Side-chain replacements in a minibinder against amidophosphoribosyltransferase

A lone tryptophan, near the end of the target chain, marked one edge of the binding site on this bacterial amidophosphoribosyltransferase. The site also took in a largely hydrophobic strand and neighboring helices, and the binder was a 72-residue minibinder.

Target sequence: MPQKQEQRDIVAKMKLIPNKALTRGKTIIFLDDSIVRGTQMKDNTRDLREAGAARLHMRIACPPLLFPCHYLNFSQSRSTLELAARKAIVELEGSEKNIEDYLDPDSEKYKMMVGVIARNIGMDTLVYQRLQDLIEAIGLPKEKLCTHCWDGSSSF

Starting binder sequence: MSELLELSVYYMALLIAKKFGNWPEVHRIGGGIILSIDEDEEFEFDDEEVQKIMRKAAKEARKELEKYLKKR

Backbone model:
Amino acid sequence: MPQKQEQRDIVAKMKLIPNKALTRGKTIIFLDDSIVRGTQMKDNTRDLREAGAARLHMRIACPPLLFPCHYLNFSQSRSTLELAARKAIVELEGSEKNIEDYLDPDSEKYKMMVGVIARNIGMDTLVYQRLQDLIEAIGLPKEKLCTHCWDGSSSF
Amino acid sequence: MSELLELSVYYMALLIAKKFGNWPEVHRIGGGIILSIDEDEEFEFDDEEVQKIMRKAAKEARKELEKYLKKR
Repeated sequence: MPQKQEQRDIVAKMKLIPNKALTRGKTIIFLDDSIVRGTQMKDNTRDLREAGAARLHMRIACPPLLFPCHYLNFSQSRSTLELAARKAIVELEGSEKNIEDYLDPDSEKYKMMVGVIARNIGMDTLVYQRLQDLIEAIGLPKEKLCTHCWDGSSSF
Repeated sequence: MSELLELSVYYMALLIAKKFGNWPEVHRIGGGIILSIDEDEEFEFDDEEVQKIMRKAAKEARKELEKYLKKR
């Protein structure tokens, strides 16, 4: 009950698109579930900067999407280069041959990839949820979870 | 999974907003949430705290989702 009341309180305070009075000189913390292509976020970031935002921080509830997701678009195929994380890796090393080098959130390659994504979207900082923390929060064995979009694994 | 991630976004927003004495301005943009604050540079320096908040948000989202599933 307390968590639901607090959740209702934040939803009740939500407003539509920010205006200049809300944005000018402000620090903005942008929270979202995922980054797929990043084009919508790039547009949103540009609008916030033009409205005068001083600092932009992004926090994403899942790990970087490194592999195409089949679940929500079974009738469509997607190019891997539509993924913001894949584009960042290609920018760093010129190919998609070593995607697996970017899975470890403590690695320098992962950090460089995230930095490139942040720059391409126009954010000052970007932090993704760690895969292991997400799996632990779910509380199921990893072999019972589909994590393919994030680590390329096959659960089936 | 999409419902878990959507709830995680709400709990991240809740946990971050609670760090301010006066609640920040909160806005919805697309599928996301924006918090607008005047001068909280201290929040930007603590990577460990950000990770802790995000980990807790996922756990709270899972607990909320389980409540809905059990009531069905």

Nothing was measured at the bench: every structure and outcome was computed. Each mutant was made from the best binder so far, called the template, and compared with it. All replacements were in the binder.

The predicted binding outcome for Tyr10 to Ser, relative to the template, was a wash. In the first helix, the tyrosine had rested against target Val11 and Met14, whereas serine held no lasting contact. That packing seemed dispensable, and the template stayed unchanged.

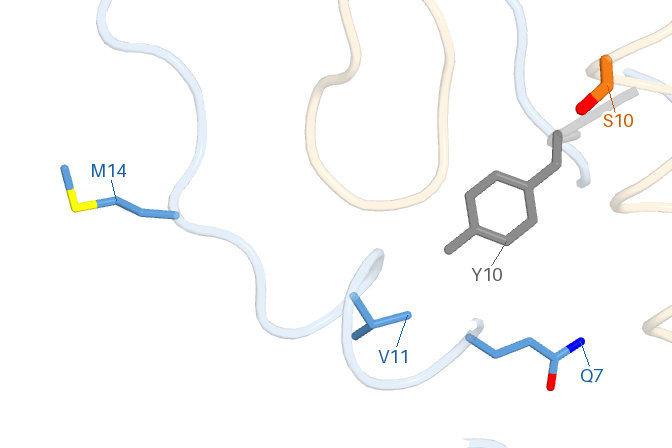
Tyr10 to Ser, with the old side chain gray, the new one orange, and target Gln7, Val11 and Met14 blue. These views use one predicted model apiece and draw its polar contacts as dashes; only those that persist from model to model count as bonds in the text.

Modelled binding after Glu60 to Asp remained comparable. Neither acid engaged the target steadily from this spot in the second helix, so shortening the side chain probably had little to disturb.

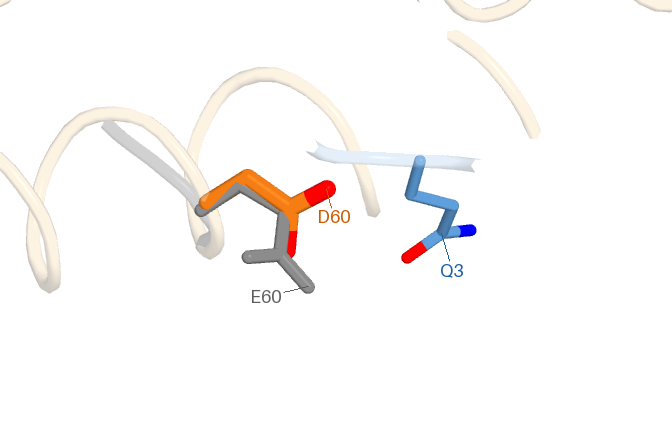
Glu60 to Asp, shown with target Gln3.

Carrying Arg28 to Leu, the predicted complex appeared less stable than the template's. Arginine, in the first strand, had lain against target Met14 and shared a backbone hydrogen bond with target Lys15, and leucine kept neither. That bond had also vanished harmlessly with Tyr10 to Ser, so the cost more likely came from the lost charge or packing, including that of binder Met12 against target Leu31.

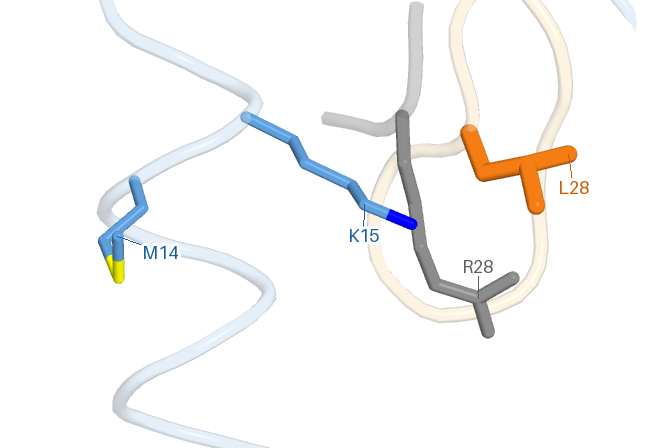
Arg28 to Leu, with target Met14 and Lys15.

For Tyr11 to Leu together with Arg62 to Trp, the computed outcome was a loss. Tyr11, in the first helix, had only grazed target Gln7, and leucine found no steady partner. In the second helix, tryptophan preserved arginine's packing with target Ala137 and Ile138 and its hydrogen bond to the latter's backbone. Some packing disappeared elsewhere, but neither replacement could be singled out.

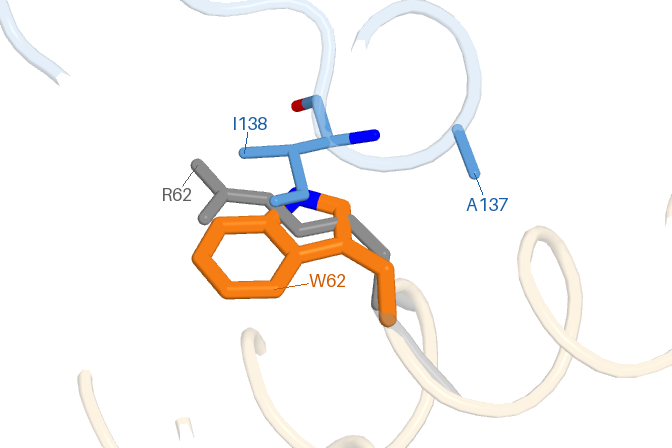
Arg62 to Trp, with target Ala137 and Ile138.

Predicted binding after Arg62 to Glu stayed about level. Glutamate gave up the hydrogen bond but still leaned on target Ala137 and Ile138. Tolerance of the reversed charge suggested that the side chain's carbon stem was enough for this nonpolar patch.

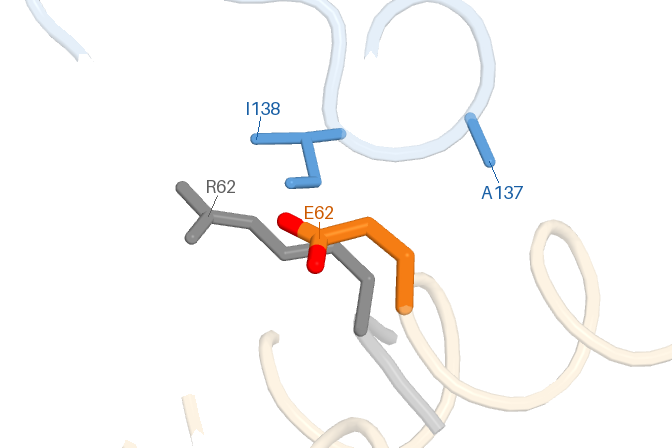
Arg62 to Glu, with target Ala137 and Ile138.

With Trp23 to Gln, the modelled complex looked as stable as the template's. The loop tryptophan had covered target Ile10, while the polar glutamine made no persistent contact, so this patch apparently contributed little.

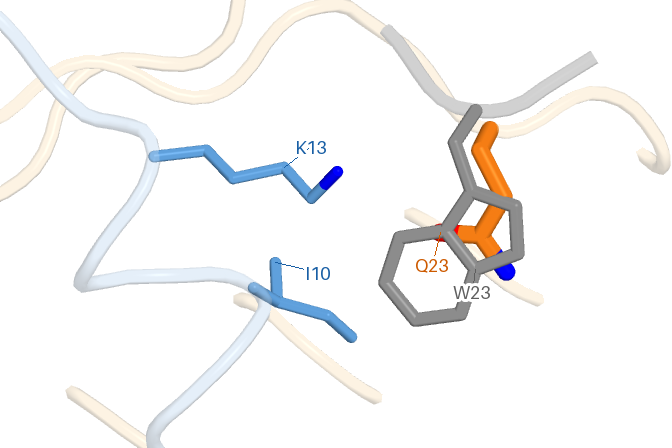
Trp23 to Gln, with target Ile10 and Lys13.

The predicted result of Phe43 to Met was a wash. The ring in this loop had touched target Ile29, and methionine did not settle against the target. Binder Ile37 switched its packing from target Thr27 to Ile29, perhaps compensating.

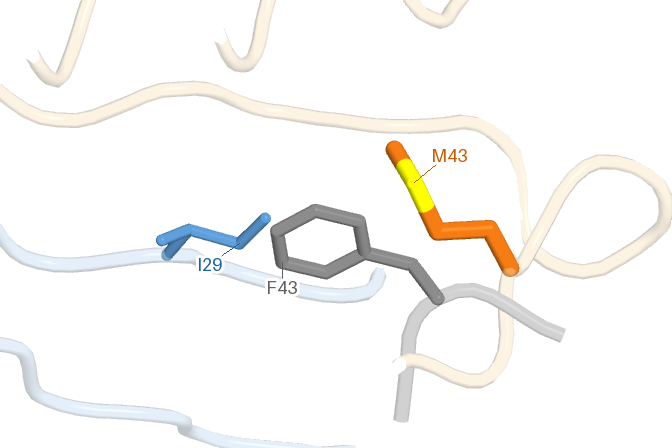
Phe43 to Met, with target Ile29.

Computed binding after Val50 to Leu remained comparable. The longer side chain in the second helix kept its contact with target Val127 and also reached target Arg59. Losses elsewhere, including binder Ile16 against target Ile29, may have offset the addition.

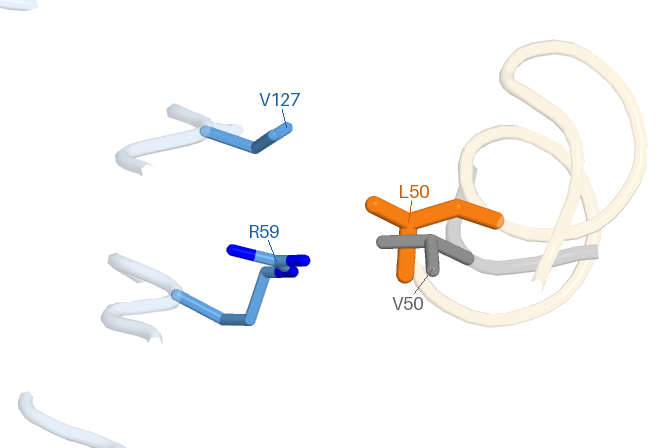
Val50 to Leu, with target Arg59 and Val127.

Carrying Leu4 to Tyr, the complex was predicted to be about as stable as before. Leucine, in the first helix, had met target Ile138, and tyrosine added target Leu134. Binder Leu5 lost that same partner, so the larger ring seemed merely to redistribute the packing.

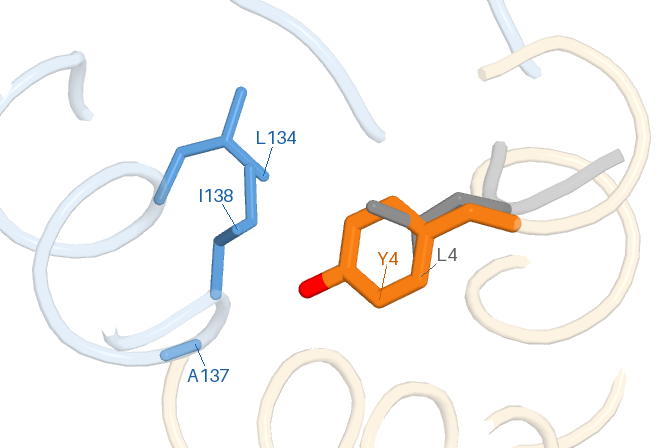
Leu4 to Tyr, with target Leu134, Ala137 and Ile138.

Against the template, Phe43 to Tyr brought neither a predicted gain nor a loss. The more polar ring left target Ile29 and only brushed target His57. Like the methionine mutant, it suggested that the original contact was not essential.

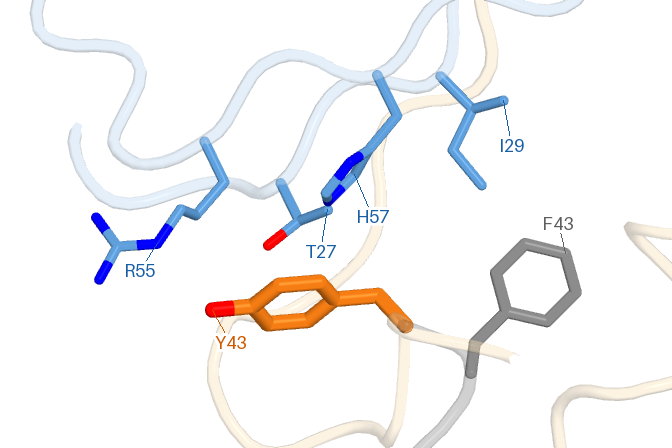
Phe43 to Tyr, with target Thr27, Ile29, Arg55 and His57.

Modelled binding held roughly steady after His27 to Lys. Histidine, in the first strand, had sat against target Lys15 and Leu22 and hydrogen-bonded to the backbone of target Leu16. Lysine retained none of this, and the contacts did not explain why that cost so little.

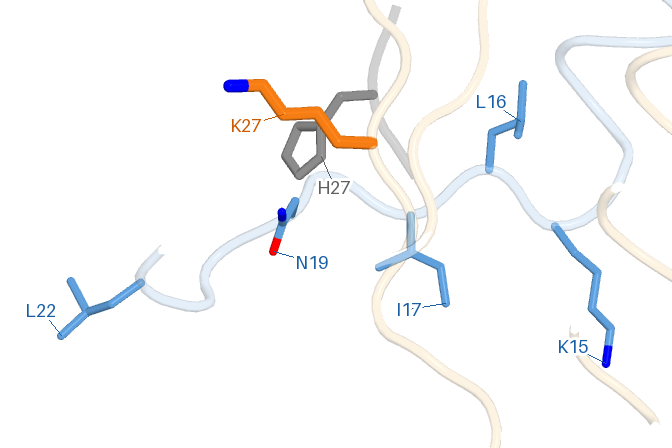
His27 to Lys, with target Lys15, Leu16 and Leu22.

With Leu7 to Phe, the computed complex appeared as stable as the template's. Neither residue at this first-helix position stayed in contact with the target, so the extra hydrophobic bulk presumably went unused.

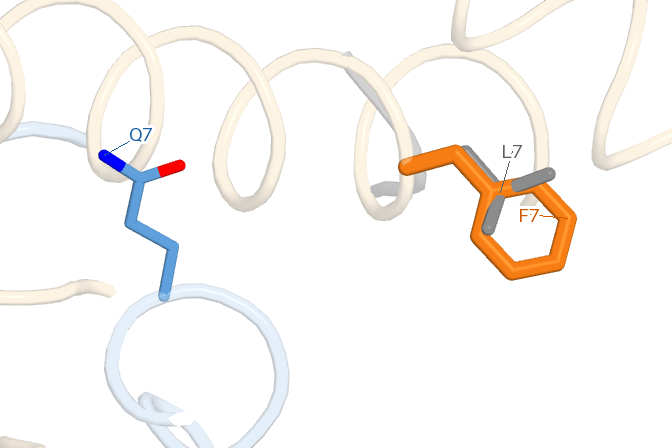
Leu7 to Phe, shown with target Gln7.

The predicted outcome for Met1 to Trp with Ile37 to Leu was a large loss. At the binder's tip, tryptophan kept methionine's contacts with target Ile138 and Trp150, added target Leu134 and Leu145, and hydrogen-bonded to the backbone of target Cys146. In the second strand, leucine kept the backbone bond to target Thr27 but moved its packing from there to target Ile29. Binder Gln51 also lost its hydrogen bond to target Arg130. Crowding by tryptophan or leucine's weaker strand preference could have been responsible, but the pair left this unresolved.

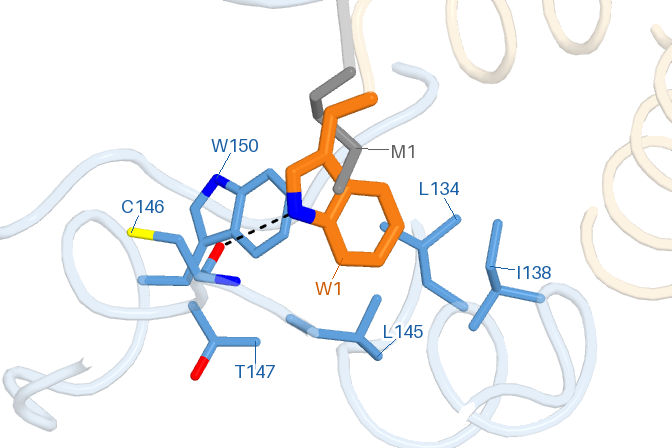
Met1 to Trp, with target Leu134, Ile138, Leu145, Cys146 and Trp150.

Predicted binding after Ser36 to Phe improved. Serine, in the second strand, had hydrogen-bonded to the backbone of target Leu22, whereas phenylalanine nestled against target Leu22 and Ile28. Covering these aliphatic side chains probably outweighed the polar bond, although the binder also shifted and its Ile37 and Glu39 picked up target Ile29 and Gly25, respectively. This mutant became the template.

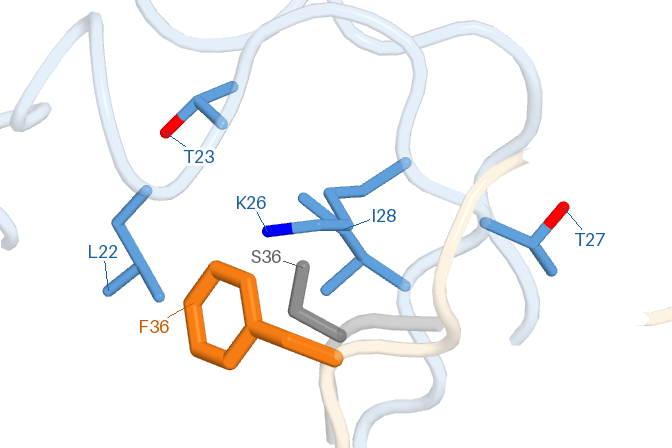
Ser36 to Phe, with target Leu22, Thr23, Lys26, Thr27 and Ile28.

Carrying Leu35 to Val and Ala58 to Val, the modelled complex appeared less stable than the new template's. Val35 maintained the second strand's backbone bond to target Ile29 but no longer reached target Leu31. In the second helix, Val58 pressed against target Ala137, which alanine had only skimmed. The shorter strand residue was a plausible cause, but the binder moved and neither replacement was tested alone.

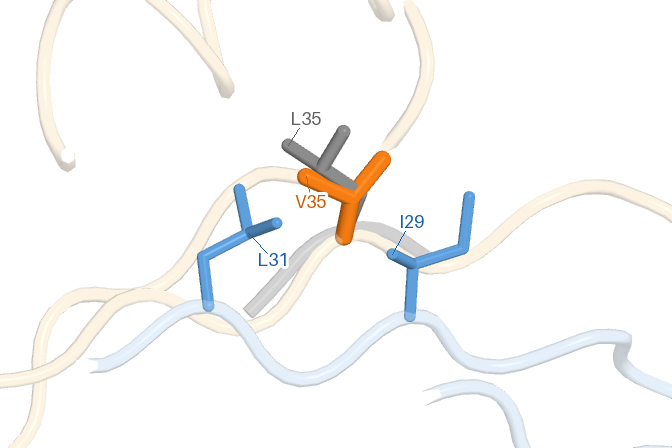
Leu35 to Val, with target Ile29 and Leu31.

The computed binding outcome for Gly32 to Met with Glu39 to Pro was a gain. Glycine, in the second strand, had scarcely met target Leu31 and Asp32, while methionine lay against target Phe30, Asp32 and Met41. In the loop beyond that strand, proline kept glutamate's contact with target Gly25 and added target Lys26. Filling a mostly hydrophobic space, stiffening the loop, or both may have helped. Both replacements entered the template.

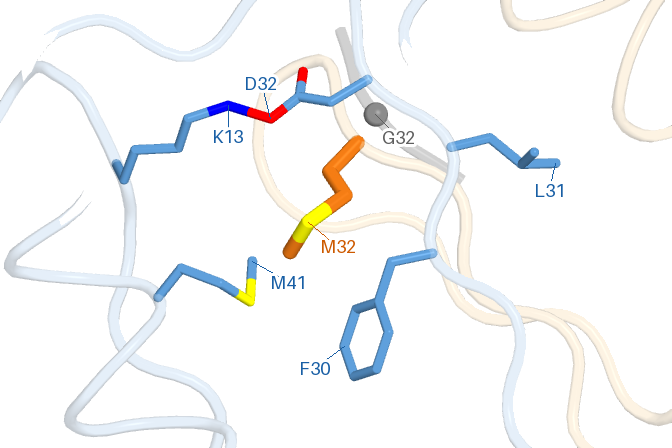
Gly32 to Met, with target Phe30, Leu31, Asp32 and Met41.

Predicted binding after Ile37 to Leu with Met54 to Tyr deteriorated sharply. Ile37 had paired with the backbone of target Thr27 and touched target Thr27 and Ile29. Met54, in the second helix, had fitted against target Val127, Tyr128 and Gln129. The mutant could not be placed reliably, so its contacts were unknown. Ile37 to Leu had now featured in two severe losses, which cast suspicion on it without isolating it.

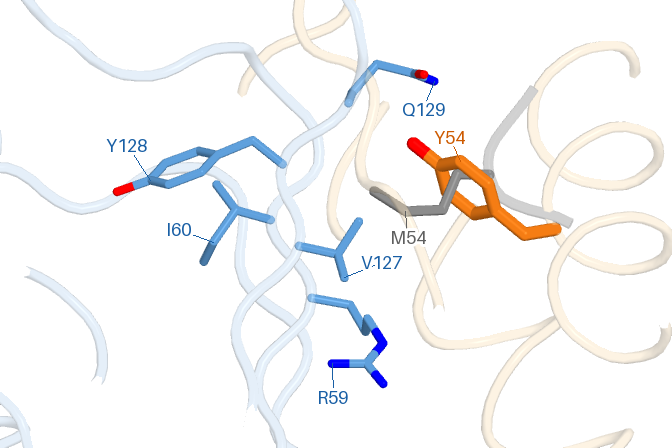
Met54 to Tyr, overlaid on the template's pose, with target Arg59, Val127, Tyr128 and Gln129.

With Phe45 to Asp, the predicted complex appeared far less stable than the template's, and no trustworthy arrangement emerged. This loop phenylalanine had made no lasting target contact, so the interface offered no explanation. The ring may have supported the binder's own fold in a way that a small, charged residue could not.

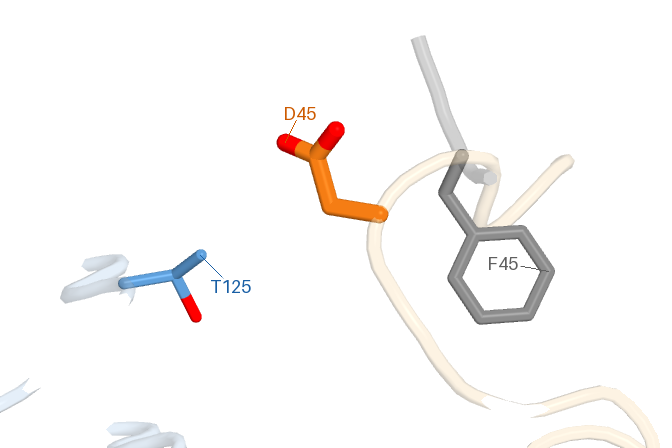
Phe45 to Asp, shown with target Thr125.

The best design carried Gly32 to Met, Ser36 to Phe and Glu39 to Pro, and was predicted to bind better than the start, with a confidently modelled interface.

Final binder sequence: MSELLELSVYYMALLIAKKFGNWPEVHRIGGMIILFIDPDEEFEFDDEEVQKIMRKAAKEARKELEKYLKKR

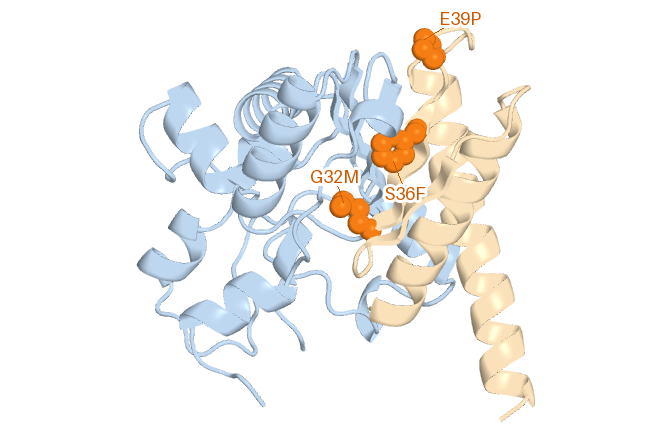
The whole final complex, with the target pale blue, the binder pale orange, and side chains that differ from the start as orange spheres.

The predictions favored a binder whose Ile33, Leu35 and Ile37 paired backbone to backbone with target Leu31, Ile29 and Thr27. Along that strand they favored large hydrophobic side chains: Phe36 against target Leu22 and Ile28, and Met32 against target Phe30 and Met41, the latter tested only with Pro39. Nonpolar binder residues Met1, Leu4, Leu5, Val9 and Met12 covered a surface including target Leu31, Ala61, Leu134, Ile138 and Trp150. From the second helix, Val50 and Met54 met target Val127, Gln51 hydrogen-bonded to target Arg130, and Arg55 formed a salt bridge with target Asp133, while position 62 accepted either charge.

Extra bulk at binder positions 4, 7 and 50 brought no predicted benefit. The predictions argued against Arg28 to Leu and especially Phe45 to Asp and, less certainly because those replacements came in pairs, against shortening Leu35, putting leucine at position 37, or placing large rings at positions 1, 54 and 62.